# A nanobody against a DUF3791 domain-containing protein

The target is a DUF3791 domain-containing protein from Prevotellaceae: MDKIRYINMCITQFGKAFGMPSDMSFNYLKEHKALDFIDECYAAEHLLSLDDAIHDMLIISRRNGGTI

The starting nanobody, numbered sequentially along its chain: QVQLQESGGGLVQAGGSLRLSCAASERTSDIPAMGWFRQGPGKEREFAAAIRLLGGTTYYADSVKGRFTISRDNDKNTVYLQMNSLKPDDTAVYYCAAIGNPRRYDYSSASLYDYWGQGTQVTVSS

Predicted starting complex, target first:
Amino acid sequence: MDKIRYINMCITQFGKAFGMPSDMSFNYLKEHKALDFIDECYAAEHLLSLDDAIHDMLIISRRNGGTI
Amino acid sequence: QVQLQESGGGLVQAGGSLRLSCAASERTSDIPAMGWFRQGPGKEREFAAAIRLLGGTTYYADSVKGRFTISRDNDKNTVYLQMNSLKPDDTAVYYCAAIGNPRRYDYSSASLYDYWGQGTQVTVSS
């Protein structure tokens, strides 16, 4: 799976996990540096389970001002 | 800062079982992964098992695979190591450890764990 498709999948599934549409999920993850994280760490993150990757994005978001 | 407290160590006969616990001072949903390392007499510290705390993916050293099971209870902020079919070679101090940085992916490398418990002694008699 290429990087762009993987990142889009992460955005969508993060939104499903936390009850937000994909555009809100994108804005939340972008604002809280989680998209920068998944882009920088794609090589390792895409090898994890999706739940584990979403976990890492949640942790990064919380450390960067995220409230969920 | 994550503080880790191990419990459950002790003396057990070969072939027996023992369950170690590690309580974390922070929510385990805020910790990427936790694991267990051990150091036997005259040996270097070695990896035993690790677990991703939300997704639950587990990792084991070959020497314990099939005999040890790592699990978590995120409601109690606790990780467990169920040790079955114990051998004298399993005698060691067992350390609980936690990765604080989501950018660390080598769960078998002790140098990548930021937080450590004090250790609990497990002694397996023949």

All structures and outcomes here are computed predictions, untested by experiment.

## Contacts along the target's helices

The first trial makes the substitution R52P in the binder's CDR2. Arg52 forms salt bridges with the target's Asp52 and Asp56, and also packs against that Asp52 and hydrogen-bonds to its backbone. Binding-wise, the variant is predicted to be severely impaired. It has no reliable pose, probably because proline offers neither charge nor hydrogen-bond donors to the aspartates.

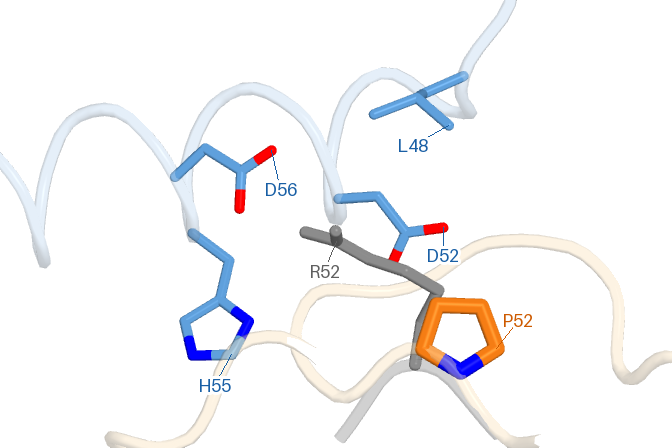
R52P laid onto the earlier pose near the target's Asp52 and Asp56, with the old side chain gray, the new one orange and target residues blue. Here and below, any dashes link polar atoms that lie close in one sampled model; some don't hold up in repeat predictions, and the text doesn't count them.

R103L replaces a CDR3 arginine that lies against the target's Phe37 and Cys41 and pairs with Glu40. Compared with the best design so far, still the starting sequence, predicted binding is worse. Leucine keeps the packing but loses the salt bridge, which suggests that the charged tip matters.

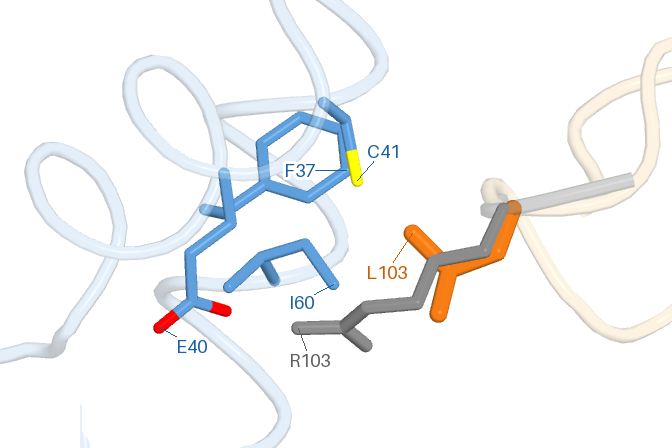
R103L beside the target's Phe37, Glu40 and Cys41.

In CDR1, P32F changes a proline that rests on the target's Ile59. For this variant, predicted affinity declines steeply. No convincing complex emerges. Phenylalanine may be too bulky here, or the loop may need proline's rigidity.

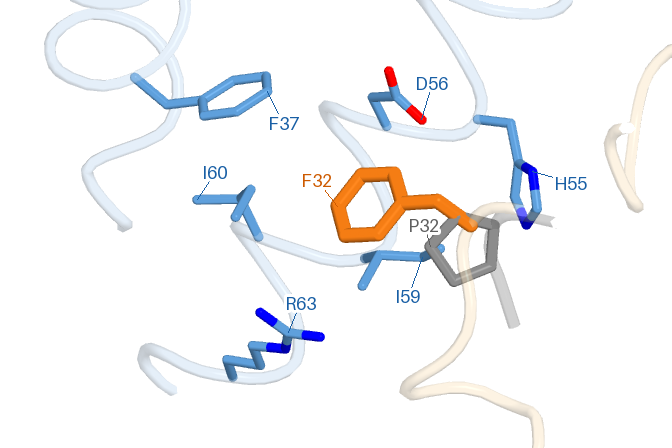
P32F near the target's Asp56, Ile59 and Ile60.

## CDR3 and the surface from Phe37 to Leu48

The next trial combines T57S and Y105R. The binder's Thr57 hydrogen-bonds to the target's Asp52, while Tyr105 packs against Ala44, Glu45 and Leu48 and hydrogen-bonds to Glu45. Binding-wise, the pair is predicted to be greatly impaired. The pose becomes uncertain. Serine keeps a hydroxyl, so the lost ring is the likelier cause, but this trial cannot separate the two.

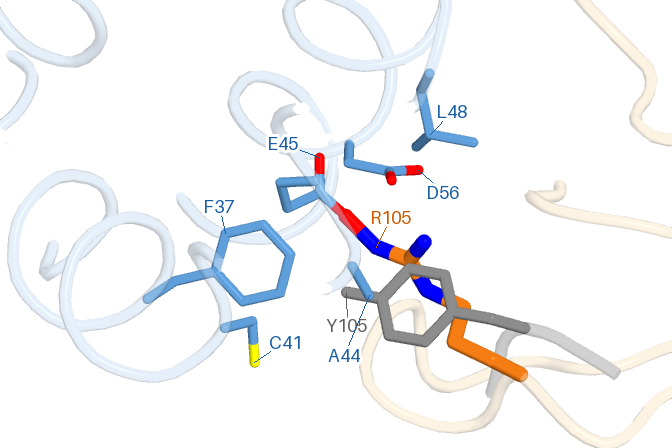
Y105R near the target's Ala44, Glu45 and Leu48.

R103F puts a ring in place of the arginine that touches the target's Phe37, Cys41 and Glu40. Against the best design so far, it is computed to be far worse. The binder finds no dependable placement. Like leucine, phenylalanine cannot pair with Glu40, and its rigid bulk may also fit poorly.

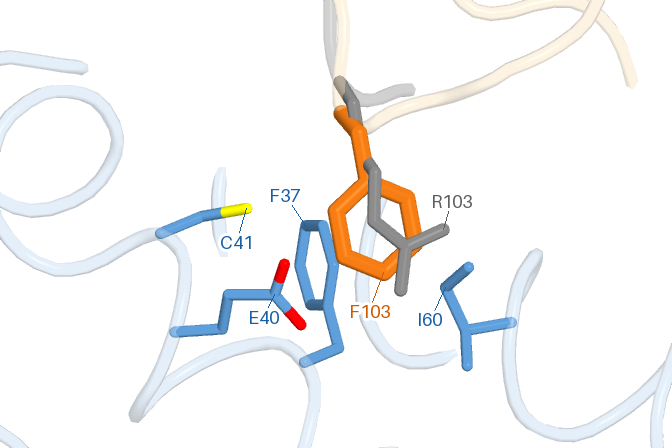
R103F beside the target's Phe37, Glu40 and Cys41.

Y105N alone shortens the binder side chain that spans the target's Ala44, Glu45 and Leu48. Predicted affinity falls sharply. Asparagine only grazes Ala44, apparently too short to cover this surface or reach Glu45.

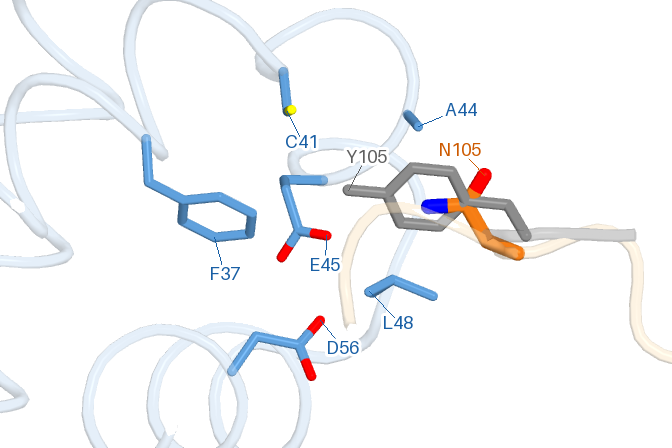
Y105N near the target's Ala44, Glu45 and Leu48.

## CDR2 and CDR1, from Asp51 to Arg62

L54F alters a CDR2 leucine that packs on the target's His55 and makes a backbone hydrogen bond to it. Predicted binding is badly impaired. The ring lies against Asp51 and His55, but that hydrogen bond is gone. Elsewhere, the binder's Arg52 gains packing on Leu48 and Asn101 a hydrogen bond to Arg63, while Thr57 loses Asp52 and Arg103 loses Phe37 and Glu40. The binder seems to shift, at a cost the new contacts do not repay.

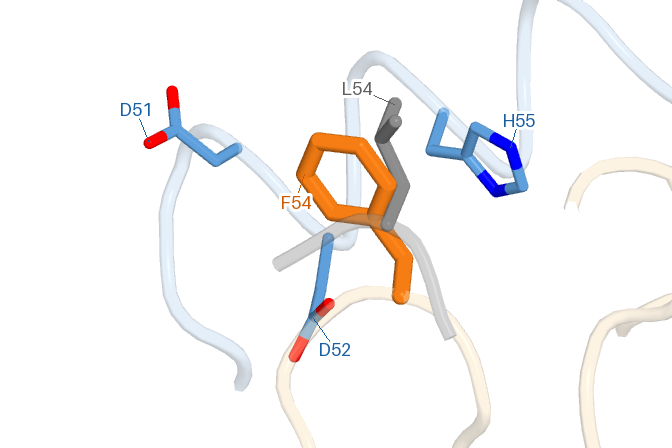
L54F beside the target's Asp51, Asp52 and His55.

R52K substitutes another basic residue for the binder arginine that bridges the target's Asp52 and Asp56. Relative to the best design so far, modelled binding is much worse. No trustworthy pose is found. Charge alone seems insufficient: arginine's broad guanidinium group can engage several acceptors in a geometry that lysine's amine cannot copy.

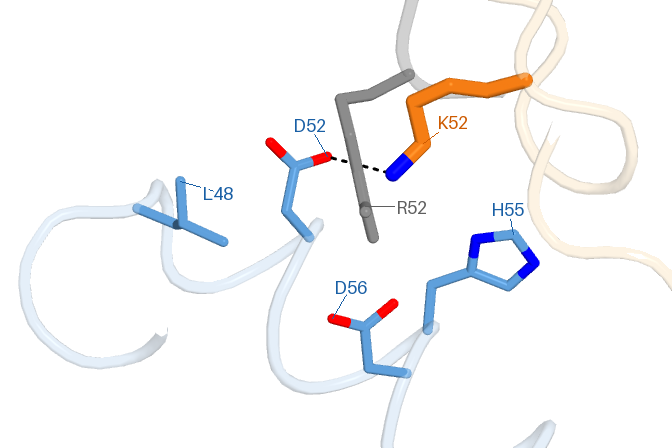
R52K near the target's Asp52, His55 and Asp56.

D30P changes the CDR1 aspartate that forms a salt bridge with the target's Arg62. For this variant, predicted affinity drops heavily. The complex has no well-defined arrangement. Proline both removes the charge and constrains the backbone, and either could be responsible.

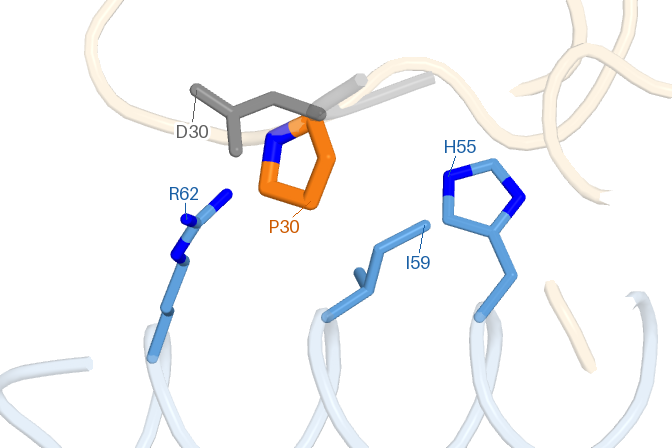
D30P laid onto the earlier pose near the target's His55, Ile59 and Arg62.

R27L replaces a CDR1 arginine that sits close to the like-charged Arg62 of the target. Binding-wise, the variant is expected to be severely impaired. It yields no credible pose. The contacts do not explain this, since removing a repulsion ought to help; Arg27 may support the loop's shape.

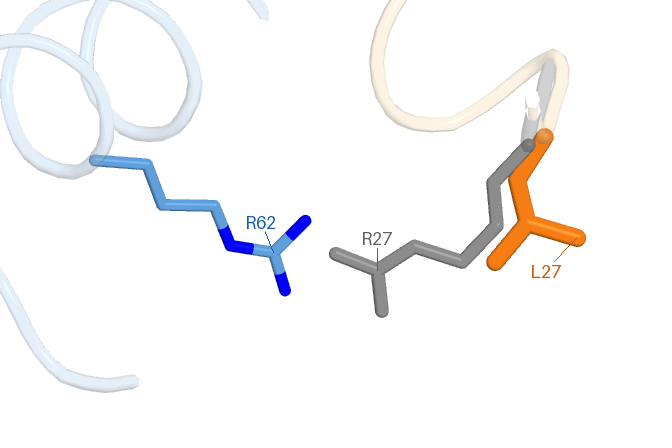
R27L near the target's Arg62.

## Residues facing Glu40, His55 and Arg63

R103Q puts a neutral polar side chain where the binder's arginine meets the target's Phe37, Cys41 and Glu40. Against the best design so far, predicted binding is worse. Glutamine, like leucine, retains the packing without the salt bridge. All three replacements lack positive charge, which points to the pairing with Glu40 as arginine's advantage.

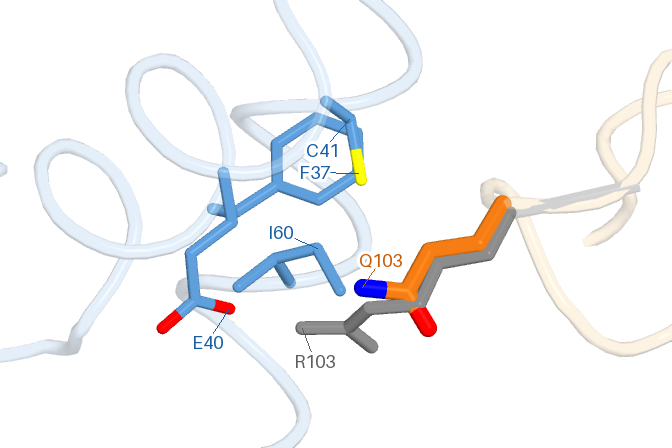
R103Q beside the target's Phe37, Glu40 and Cys41.

L54Y again replaces the CDR2 leucine that packs on and backbone-bonds to the target's His55. For this variant, predicted affinity improves, and it becomes the best design so far. Tyrosine packs on Asp51 and His55 and gives up the backbone bond, just as phenylalanine does, so these contacts do not explain the opposite outcomes. Its hydroxyl may suit the polar surroundings better, although no hydrogen bond from it is seen.

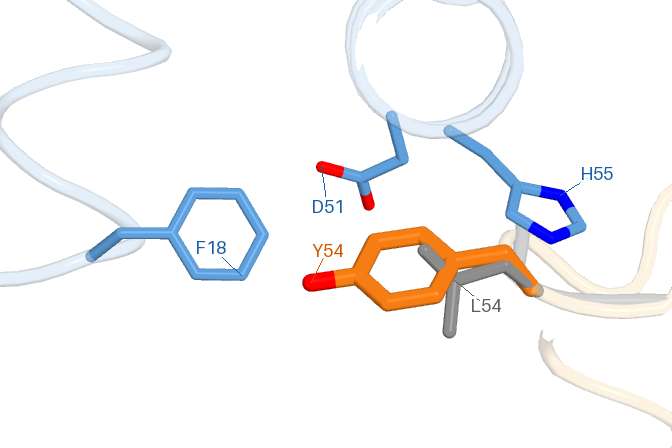
L54Y beside the target's Phe18, Asp51 and His55.

On the design carrying Tyr54, G100L adds a side chain to a CDR3 glycine whose backbone hydrogen-bonds to the target's Arg63. Binding-wise, the variant is predicted to be impaired. That bond survives, and the binder's Arg52 and Tyr105 gain packing on Leu48 and Leu47, respectively. However, its Pro102 leaves the target's Asp56, Ile59 and Ile60. The added bulk probably displaces the loop from this largely hydrophobic seat.

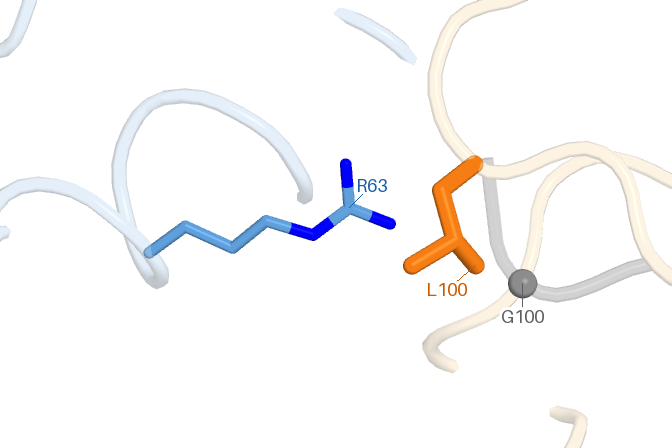
G100L next to the target's Arg63.

## The rim and the flanking loops

L112E changes a CDR3 leucine that has no lasting contact with the target. Compared with the best design so far, computed binding is better, and the substitution is kept. Glu112 makes no stable contact either. The binder's Ser29 gains a hydrogen bond to Arg62 and its Arg52 one to His55, while Gly55 loses a backbone bond to Asp52. The benefit appears indirect, perhaps through loop conformation.

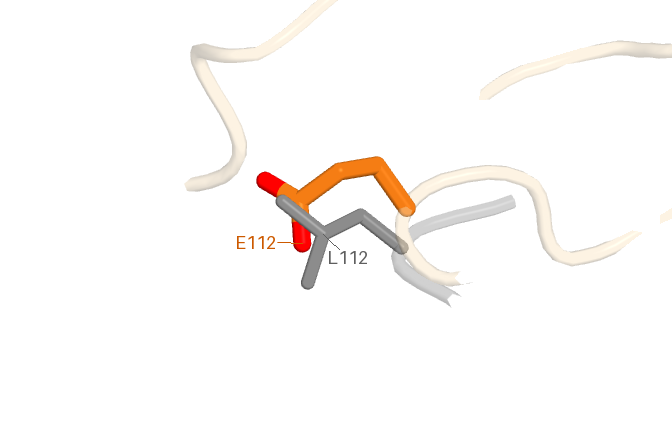
L112E, with no target residue close enough to be drawn.

With Tyr54 and Glu112 in place, a trial joins Y54T and T57Y. The binder's Tyr54 now packs on the target's Phe18 as well as Asp51 and His55, and Thr57 hydrogen-bonds to Asp52. Predicted affinity declines steeply. No pose can be assigned with confidence. The smaller residue at 54 may forfeit packing and the larger one at 57 may crowd Asp52, but neither effect is isolated.

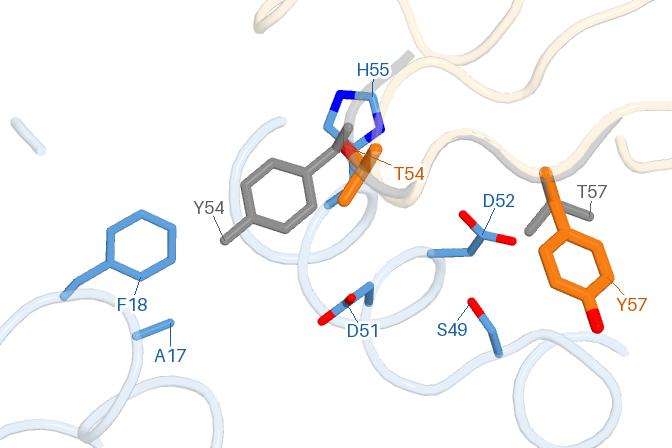
Y54T and T57Y laid onto the earlier pose near the target's Phe18, Asp51, Asp52 and His55.

S29L and N101E are made together. In CDR1, Ser29 hydrogen-bonds to the target's Arg62 and, through the backbone, to His55; in CDR3, Asn101 only brushes Arg63. Predicted binding is improved, and both substitutions join the best design so far. Leu29 keeps the backbone bond but loses the one to Arg62, Glu101 still hardly meets Arg63, and the binder's Tyr54 gains packing on Ile54. That packing, or a loose attraction between Glu101 and Arg63, may help, though neither substitution can be credited alone.

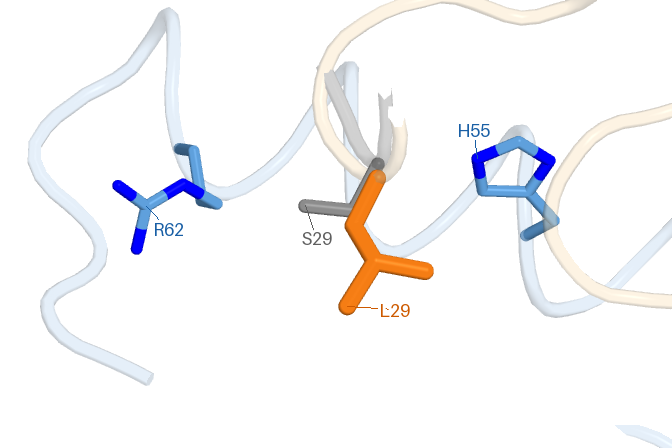
S29L near the target's His55 and Arg62.

On this background, Y105R by itself replaces the binder tyrosine that covers the target's Ala44, Glu45 and Leu48 and hydrogen-bonds to Glu45. Against the best design so far, predicted binding is far worse. Arginine forms salt bridges with Glu45 and Asp56 and still touches Leu48, but the packing on Ala44 and Glu45 is lost, and the binder's Pro102 comes away from Phe37 and Ile60. As with asparagine, a polar side chain seems unable to replace the ring, even when it adds ion pairs.

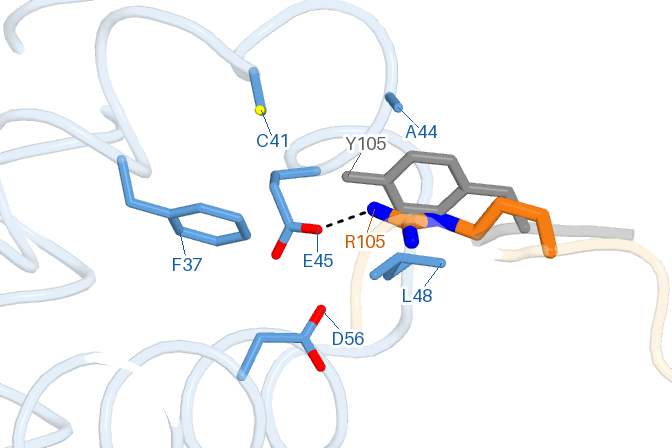
Y105R among the target's Ala44, Glu45, Leu48 and Asp56.

## What the target asks of a binder

The best design overall carries S29L, L54Y, N101E and L112E. It has a confidently modelled interface and is predicted to bind far better than the start.

Its sequence: QVQLQESGGGLVQAGGSLRLSCAASERTLDIPAMGWFRQGPGKEREFAAAIRLYGGTTYYADSVKGRFTISRDNDKNTVYLQMNSLKPDDTAVYYCAAIGEPRRYDYSSASEYDYWGQGTQVTVSS

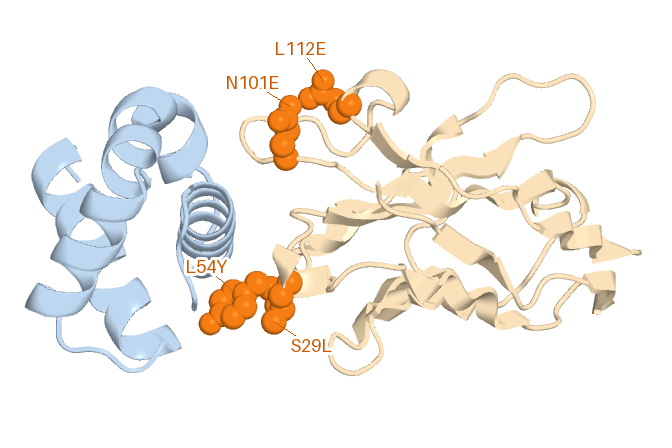
The final complex, with the target pale blue, the binder pale orange and side chains that differ from the start as orange spheres.

The predictions favor arginine at binder position 52, facing the target's Asp52 and Asp56, and at 103, where it combines packing on Phe37 and Cys41 with a salt bridge to Glu40. They favor tyrosine at 105, across Ala44, Glu45 and Leu48, and at 54, against Phe18, Asp51, Ile54 and His55.

Compact binder residues suit the surface around the target's Ile59: Pro32 rests on it, and Gly100 seems to let Pro102 settle against Phe37, Asp56, Ile59 and Ile60, although Pro102 itself is never varied. The binder's Asp30, paired with Arg62, and its Arg27 are best retained. Thr57 supplies a hydrogen bond to Asp52 but is never tested alone. Away from the main contacts, the predictions favor Glu112, and Leu29 with Glu101 as a pair.

They disfavor bulk at binder positions 32 and 100, proline at 30 or 52, neutral residues at 103, and trading the ring at 105 for a polar or charged group. Even close analogues, such as lysine at 52 or phenylalanine at 54, are predicted to serve poorly.